# Reading an Interface: A Nanobody Against Ribosomal Protein bL25

The target is the large ribosomal subunit protein bL25 from Clostridium, a bacterial protein that binds 5S ribosomal RNA. The binder is a nanobody, a single antibody domain that usually makes contact through three loops, CDR1, CDR2 and CDR3. Residues are numbered sequentially along each chain.

All structures and binding effects described here are computed by a prediction model; none has been measured in a laboratory.

Target: MSNLKFNVSERLSNEKAKEIRQNGQVPCVIYGVDLEEAISAKIKKTDLLNLISSNTSSSLIPLSFNGKTKTCVVKELQKDTYGKVMHVDFQAVNKSDVLKLKLPVTFFGHDNLDIKKLILETFSPELELQGVASKMPETLDFNVENLNLDDKILAKDIKLPKGISLTSDPEILLAIVANLSNAPEDSETVEAAEAIVSEEA

Starting design: EVQLVESGGGLVQPGGSLRLSCTASGMKSSPVEMGWYRQAPGNQRELAATIFGNFLRFYADSVKGRFTISRDKNTVYLQMNSLKPEDTAVYYCHLFILDPDGEEQNYWGQGTQVTVSS

The predicted pose of the binder on its target:
């Protein structure tokens, strides 16, 4: 959870998004609790980059707007086809609000898999959870050190803090333990089989 | 110095799957964004998938629903399912770092060939 306070400034109705971005800023919107209507704003690009790199989807972020602080979460960020940041949505929240957020799943203990010549193949890197904003974890961690070949990790296998519930499908496959030598065997096997047959003849 | 080690490319039949990985090392700070761009012959390099921080994921429309990006510290993975011939390209790992002075640093892998054909 970041203690940094990030300044956002009001976006005037005559300010075009292209001009805002040319000035090193990113257009944003703030909506949510204690707001009668969405606030059109802008934030320095470097501040946004630092905000995102030091926080997660459940982080409660103090935004300073017109000299007042709003506690927000990053709800959505938009990029263009070349990867440039175009727009960001902030949702103003109270710490006691129930939120529905996607949290990353982080696996650790890969060294033990490497020793066993195994690799973790991941498929769904995040889960949607529901719970009180102040009680949301920043990440969901899962230790893979004791897993074996073909072991699967499903969404339902992730231990959740008390008061936090899974809203994603509990049967979603998050990861599977596979063999490091699990390259396309059909190509290698066909070539090796042809070579073996030739030698035997 | 910053180094990117890519793996996982290759030849696969349509409908098949591949998993790319890229491990970054030598950085002085955690990357702001990691991801994969791709370039087919005669085309410009385009975004395939990126992860900003460790929680904001982006996909090109052409791969959405079929590709999944994930990140574990300084390693980024791209799981590519239901591959089509139009996914044939060189896939480049990309790393975006913001230095303390606010300067943006971009690093690219050597590229890994993905070929989807019968």

In its modelled pose, the starting design lays CDR2 across a largely apolar patch of the target. Binder Phe52 sits against target Leu49, Ile52, Leu77 and Val85, while Phe55 reaches Ile52, Asn55, Thr56, Ser57 and Val74. Binder Leu56 and Phe58 cover Leu77 from neighbouring positions. Charged pairs frame this patch: binder Glu33 with target Lys79, Arg57 with Glu126, and Glu104 with Lys45. In CDR3, Phe96 and Leu98 both rest on target Leu49.

Each design below changes two binder residues in the parent, the best design so far.

## 1. Glu33Lys and Gly102Ser

What happens when the acid at position 33 in CDR1 becomes a base, and Gly102 in CDR3 gains a small hydroxyl side chain?

Result: The pair is predicted to be strongly deleterious, and the parent stays as it was. In the parent, Glu33 forms a salt bridge with target Lys79, and Gly102 only brushes Thr46. With both replacements, the model no longer places either residue reliably. A likely reason is charge: Lys33 would face another lysine. The part played by Ser102 cannot be separated.

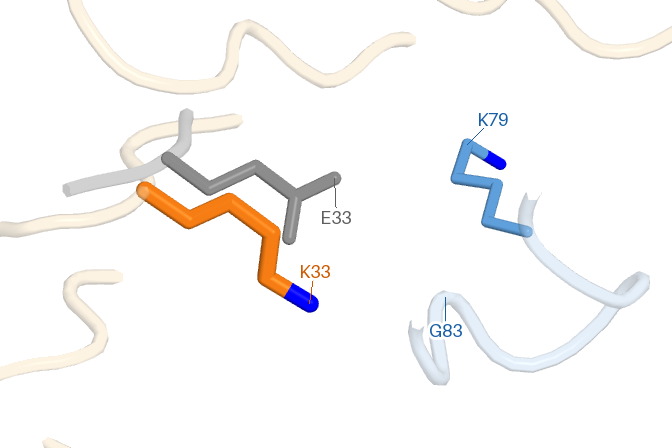
Close-up of Glu33Lys near target Lys79 and Gly83, with the old side chain in gray, the new one in orange and the target's residues in blue. Dashes in these pictures mark polar contacts in a single prediction; the description keeps to bonds found in a majority of the models.

## 2. Phe55Trp and Gly102Asn

What if the CDR2 aromatic at 55 becomes larger and gains a ring nitrogen, while Gly102 becomes an amide?

Result: Computed binding goes up, and this design becomes the parent. Trp55 keeps all of Phe55's packing, on target Ile52, Asn55, Thr56, Ser57 and Val74, and adds hydrogen bonds to the backbone of Ile52 and Asn55. Asn102 now packs against Thr46. The pose also shifts, bringing binder Tyr37, Gln44 and Leu47 into contact with target residues 81 to 83, while the Arg57 salt bridge to Glu126 disappears. Tryptophan probably helps by joining a broad apolar surface to a polar group, but the two replacements are not tested apart.

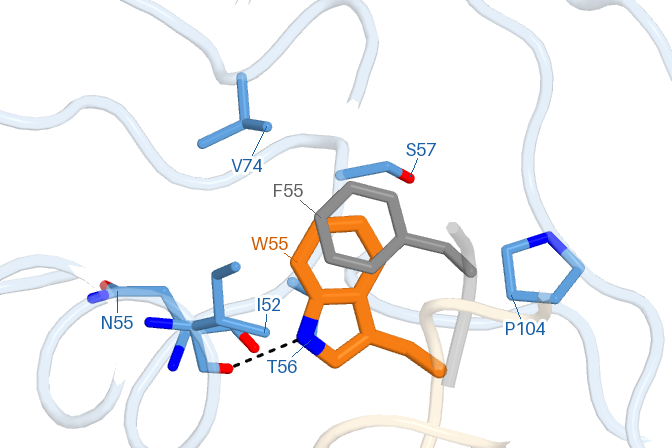
Close-up of Phe55Trp with target Ile52, Asn55, Thr56, Ser57, Val74 and Pro104.

## 3. Trp55Asp and Asn102Phe

Can position 55 carry a small acid if position 102 takes on an aromatic ring?

Result: The modelled interaction gets much weaker, so the parent is kept. Asp55 loses the whole set of Trp55 contacts and only grazes target Pro104 and Thr106. Phe102 trades Thr46 for Asn50. Nearby, binder Phe52 leaves Leu49 and Leu56 leaves Ile52. A short, charged side chain is probably a poor substitute for a large aromatic on this mostly apolar patch, though Phe102 may share the blame.

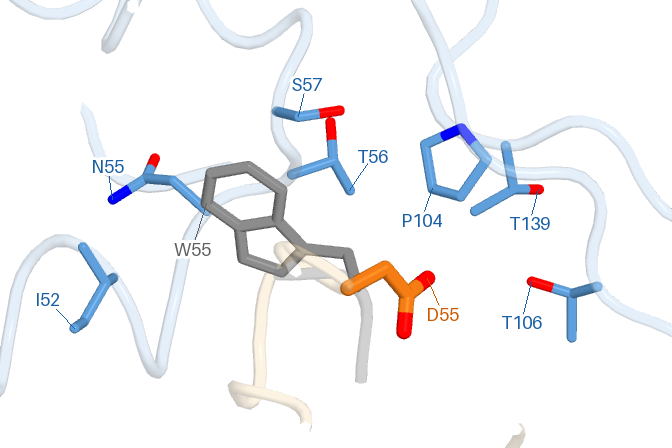
Close-up of Trp55Asp with target Ile52, Asn55, Thr56, Ser57, Pro104, Thr106 and Thr139.

## 4. Trp55Gln and Glu104Asp

Does an uncharged polar side chain serve at 55, and can the acid at 104 be one carbon shorter?

Result: This pair is predicted to be highly damaging, and the parent does not change. Gln55 keeps only Thr56 from the contacts of Trp55. Asp104 has no lasting contact, whereas Glu104 holds a salt bridge with target Lys45. Both losses plausibly matter: glutamine lacks the aromatic surface, and aspartate has less reach. The design cannot say which costs more.

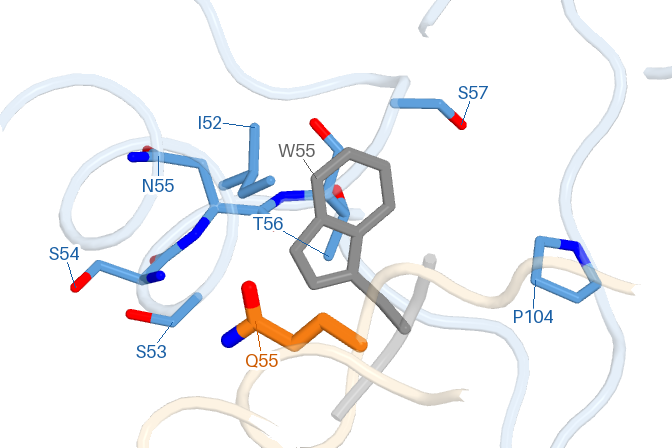
Close-up of Trp55Gln with target Ile52, Ser53, Ser54, Asn55, Thr56, Ser57 and Pro104.

## 5. Thr50Ala and Phe58Tyr

What follows when Thr50 in CDR2 loses its hydroxyl and Phe58 gains one?

Result: The change is predicted to be neutral, and the parent is retained. Tyr58 gives up Phe58's packing on target Leu77 but keeps Lys79 and adds a hydrogen bond to its backbone. Ala50 also settles against Lys79. Elsewhere, the binder loses a salt bridge from Arg19 to Asp114 and a hydrogen bond from Thr68 to Thr122. These gains and losses may roughly cancel.

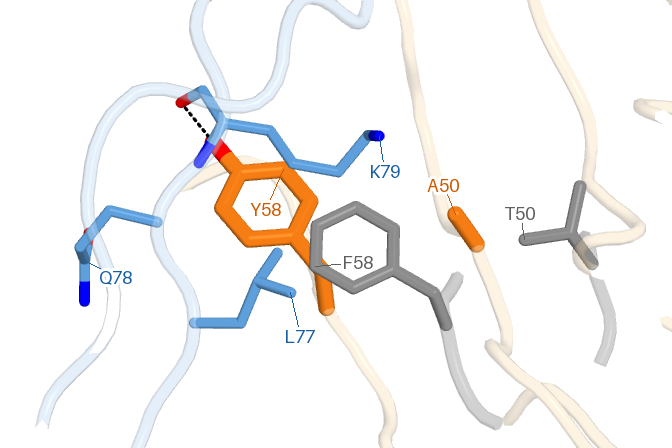
Close-up of Phe58Tyr and Thr50Ala with target Leu77, Gln78 and Lys79.

## 6. Phe52Glu and Trp55Lys

How does the interface respond when two CDR2 aromatics become charged, one negative and one positive?

Result: Computed binding goes down sharply, leaving the parent in place. Phe52 normally covers target Leu49, Ile52 and Leu77, next to the Trp55 site. After the replacements, neither new side chain has a placement the model trusts. Putting charge where apolar rings pack is the likely problem, but the two positions change together and their shares are unknown.

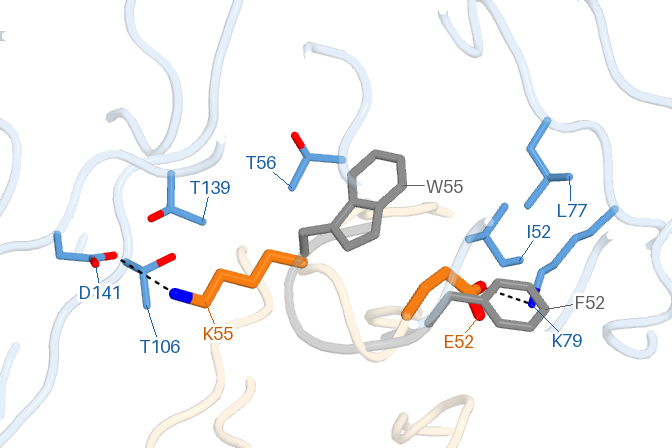
Close-up of Trp55Lys and Phe52Glu with target Ile52, Thr56, Leu77, Lys79, Thr106, Thr139 and Asp141.

## 7. Phe58Tyr and Phe96Ile

What does Phe58Tyr do when it is paired with a smaller, non-aromatic residue at 96 in CDR3?

Result: The pair is predicted to be beneficial, and it is carried forward as the new parent. Tyr58 packs on target Gln78 and Lys79 and hydrogen-bonds to the Lys79 backbone. Ile96 has no steady contact, although Phe96 had rested on Leu49. Meanwhile, Asn102 gains hydrogen bonds to Thr46 and Asn50. The tyrosine hydroxyl offers a polar contact that phenylalanine cannot, yet Phe58Tyr was neutral beside Thr50Ala, so it is not a sufficient explanation by itself.

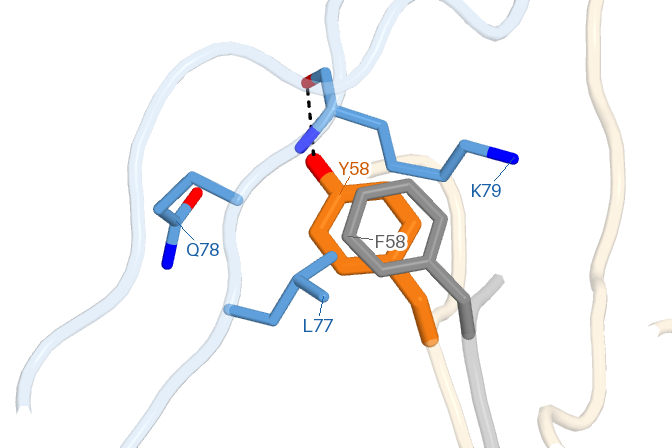
Close-up of Phe58Tyr with target Leu77, Gln78 and Lys79.

## 8. Ile96Leu and Asn106His

Does the shape of the aliphatic side chain at 96 matter, and does a ring at 106 in CDR3 change anything?

Result: Both replacements together are predicted to be tolerated, with no real change, so the parent stands. Leu96 recovers packing on target Leu49, while position 106 has no steady contact before or after. Asn102 exchanges its hydrogen bond to Thr46 for packing, and Glu104 no longer packs on Leu49. The restored contact at 96 brings no visible advantage, perhaps because of these small losses nearby.

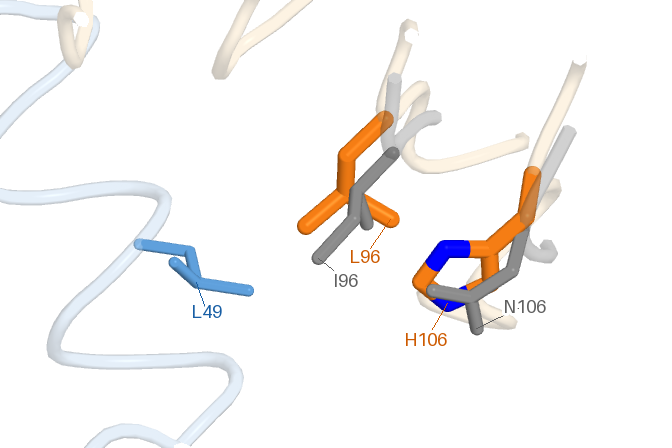
Close-up of Ile96Leu and Asn106His with target Leu49.

## 9. Gly53Ile and Leu98Met

Can Gly53 in CDR2 accept a branched side chain while Leu98 in CDR3 becomes a more flexible methionine?

Result: The modelled interaction gets weaker, and the parent remains. Ile53 gains packing on target Ser53, and Met98 keeps Leu98's contacts with Thr46 and Leu49. The losses fall on neighbours: Phe52 leaves Leu49 and Val85, and Leu56 leaves Ile52. The bulk added at 53 may disturb CDR2, but this design does not isolate it from Met98.

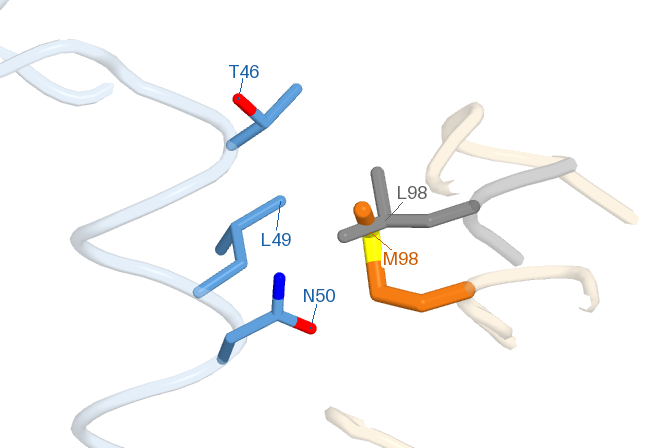
Close-up of Leu98Met with target Thr46, Leu49 and Asn50.

## 10. Thr50Tyr and Trp55Ile

If position 55 stays apolar but loses its aromatic ring, can a tyrosine at 50 make up for it?

Result: This design is predicted to be severely deleterious, and the parent is unchanged. Ile55 still touches all five residues that Trp55 packs on, but both backbone hydrogen bonds are gone. Tyr50 adds packing on target Lys79, while Leu56 loses Ile52 and Tyr58 loses Gln78. Isoleucine has less surface than tryptophan and no polar group, which may explain part of the drop; Tyr50 could add to it.

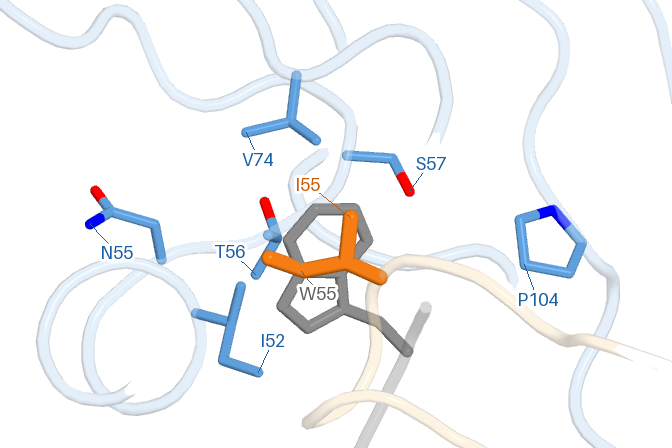
Close-up of Trp55Ile with target Ile52, Asn55, Thr56, Ser57, Val74 and Pro104.

## 11. Val32Ala and Tyr58Trp

What if Val32 in CDR1 is trimmed while the aromatic at 58 is enlarged?

Result: Computed binding stays about level, so the parent is not replaced. Ala32 only skims target Leu49 and Ser53, where Val32 had packed. Trp58 holds Gln78 and Lys79 and adds Asp80, but loses the hydrogen bond to the Lys79 backbone. Arg57 also regains its salt bridge with Glu126. Wider aromatic contact may offset the lost packing and hydrogen bond.

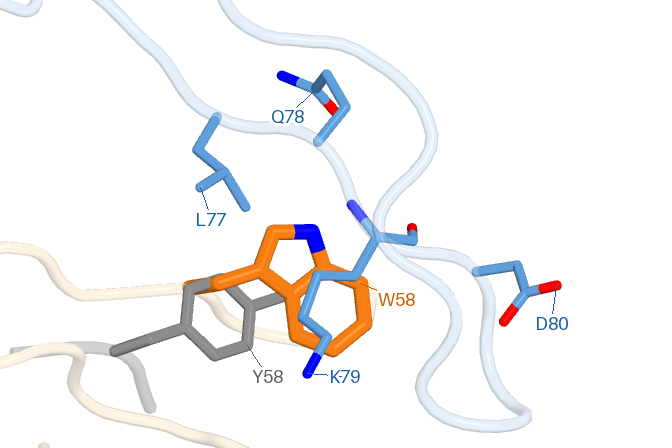
Close-up of Tyr58Trp with target Leu77, Gln78, Lys79 and Asp80.

## 12. Leu56Val and Asn102Glu

Can Leu56 in CDR2 be shortened while the amide at 102 becomes an acid?

Result: The pair is predicted to be strongly damaging, and the parent holds its place. Val56 keeps target Ile52 but loses Leu77, consistent with its shorter side chain. Glu102 has no steady contact, whereas Asn102 hydrogen-bonds to Thr46 and Asn50. Leu98 also comes away from Thr46. Either replacement could be responsible.

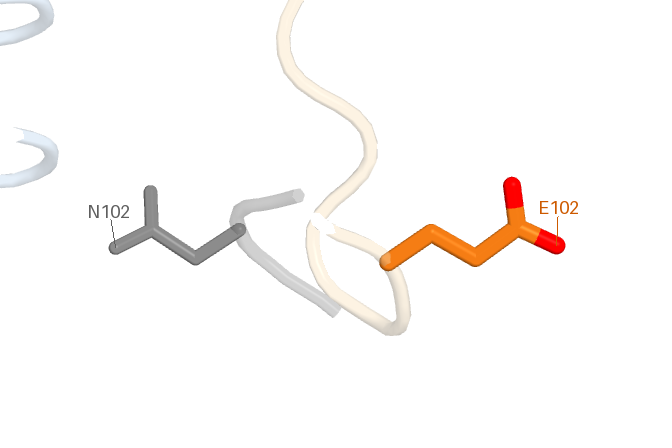
Close-up of Asn102Glu, with the old binder laid onto the new pose and no target residue close enough to be drawn.

## 13. Gly53Ser and Leu56Gly

What happens when a small hydroxyl appears at 53 and the side chain at 56 is removed?

Result: The combination is predicted to be deleterious, and the parent carries on. Binder Ser53 gains a hydrogen bond to the backbone of target Ser53. Gly56, however, has no steady contact, so Leu56's packing on target Ile52 and Leu77 is lost. Phe52 also leaves Val85. The new polar contact apparently does not repay the missing apolar surface.

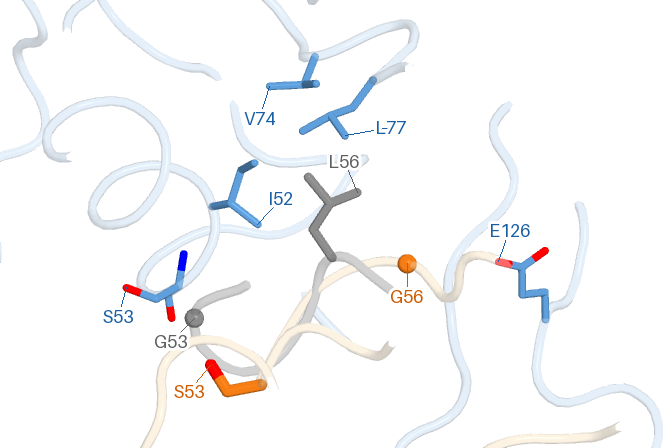
Close-up of Leu56Gly and Gly53Ser with target Ile52, Ser53, Val74, Leu77 and Glu126.

## 14. Leu56Trp and Tyr59Arg

Does a much larger side chain at 56 help, with a charged one at 59, also in CDR2?

Result: Computed binding goes down, and the parent is kept. Trp56 packs on target Lys75, Glu76 and Leu77 but abandons Ile52. Arg59 loses the packing that Tyr59 has on Pro125. Trp56 may simply be too large for the space leucine fills, though the loss at 59 clouds that reading.

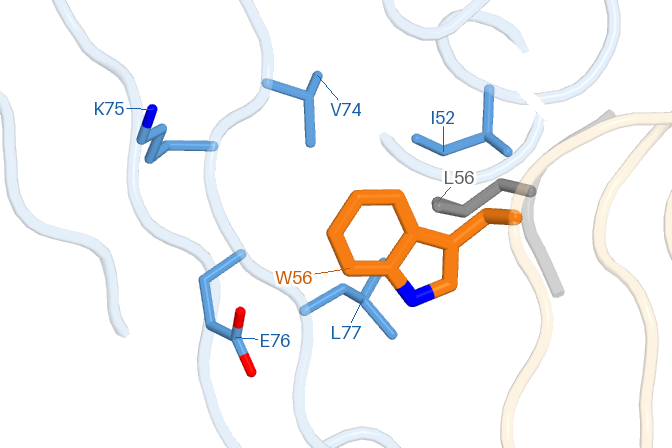
Close-up of Leu56Trp with target Ile52, Val74, Lys75, Glu76 and Leu77.

## 15. Trp55Tyr and Tyr58His

Is another aromatic with a polar group enough at 55, when 58 becomes a smaller ring?

Result: The modelled interaction gets far weaker, so the parent survives. Tyr55 keeps a hydrogen bond to the Ile52 backbone and much of the packing, but loses target Val74 and the bond to the Asn55 backbone. His58 keeps Lys79 alone, without Tyr58's hydrogen bond or its packing on Gln78. Both new rings are smaller than those they replace, which may account for the narrower contact.

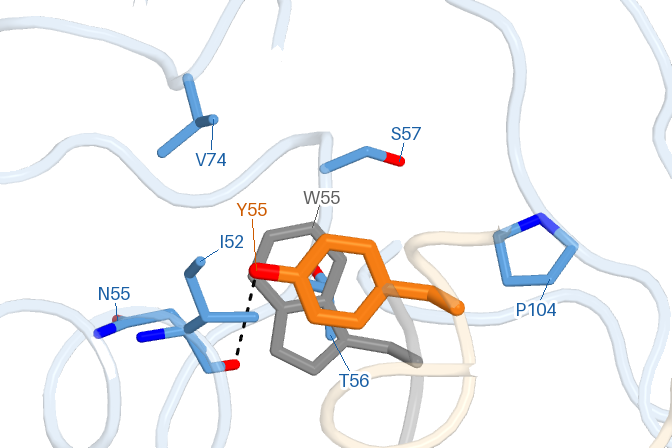
Close-up of Trp55Tyr with target Ile52, Asn55, Thr56, Ser57, Val74 and Pro104.

## 16. Leu56Ile and Asn102Ala

What if Leu56 changes only its branching while Asn102 loses its amide?

Result: This pair is predicted to be very damaging, and the parent stays put. Ile56 still packs on target Ile52 and Leu77, just as Leu56 does. Ala102 touches Thr46 but cannot make the side-chain hydrogen bonds that Asn102 forms with Thr46 and Asn50. Those lost bonds are the clearest visible difference, although a subtle misfit at 56 is not excluded.

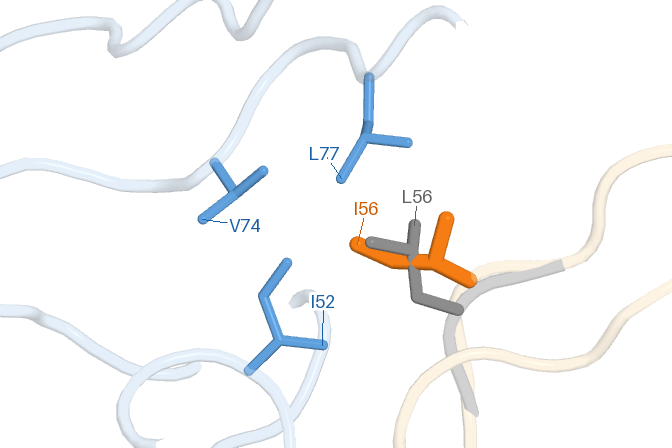
Close-up of Leu56Ile with target Ile52, Val74 and Leu77.

## 17. Leu56Trp and Asn102His

How does Trp56 fare when the partner replacement is a histidine at 102?

Result: The pair is predicted to be disadvantageous, and the parent is not displaced. Trp56 now packs on target Ile52, Val74, Lys75 and Leu77, more residues than Leu56 reaches. Yet His102 barely meets Thr46 and Asn50, Phe52 loses Val85, and Glu104 stops packing on Lys45. Extra contact at 56 seems not to compensate for what its neighbours lose.

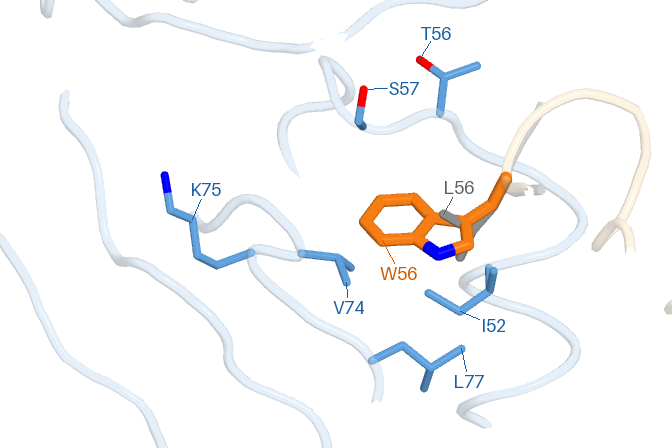
Close-up of Leu56Trp with target Ile52, Thr56, Ser57, Val74, Lys75 and Leu77.

## The design that remains

The best design is the parent set in section 7. It differs from the start by Phe55Trp, Phe58Tyr, Phe96Ile and Gly102Asn, and its computed binding is far stronger than the starting design's. The model is confident in this interface, but whether the protein really binds is unknown.

Final design: EVQLVESGGGLVQPGGSLRLSCTASGMKSSPVEMGWYRQAPGNQRELAATIFGNWLRYYADSVKGRFTISRDKNTVYLQMNSLKPEDTAVYYCHLIILDPDNEEQNYWGQGTQVTVSS

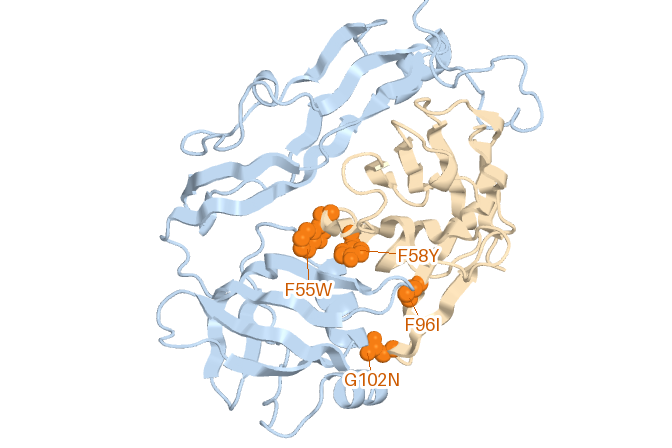
The whole final complex, with the target in pale blue, the binder in pale orange and the side chains that differ from the start shown as orange spheres.

## What this target wants from a binder

The predictions favor an apolar, aromatic CDR2 set against target Ile52, Leu77 and their neighbours. Position 55 carries much of it. Tryptophan is the preferred choice there, and aspartate, glutamine, lysine, isoleucine and tyrosine all appear in much weaker designs, each alongside a second replacement. Position 52 suits phenylalanine; its only tested alternative, glutamate, fails together with Lys55.

Position 56 favors leucine. Smaller, larger and differently branched side chains all come with weaker predictions, so more contact is not automatically better. Position 58 wants an aromatic: tyrosine is favored, tryptophan is tolerated, and histidine appears only in a poor pair.

In CDR3, asparagine at 102 is favored for its polar contacts with target Thr46 and Asn50, though no design isolates it. Position 96 is forgiving, since isoleucine and leucine score alike. Acids at 33 and 104 suit target Lys79 and Lys45; a reversed charge at 33 or a shorter acid at 104 is best avoided, with the caution that both were tested in pairs.

Above all, the predictions advise against placing charge in the apolar patch, or adding bulk at 53 or 56 at the expense of neighbouring contacts.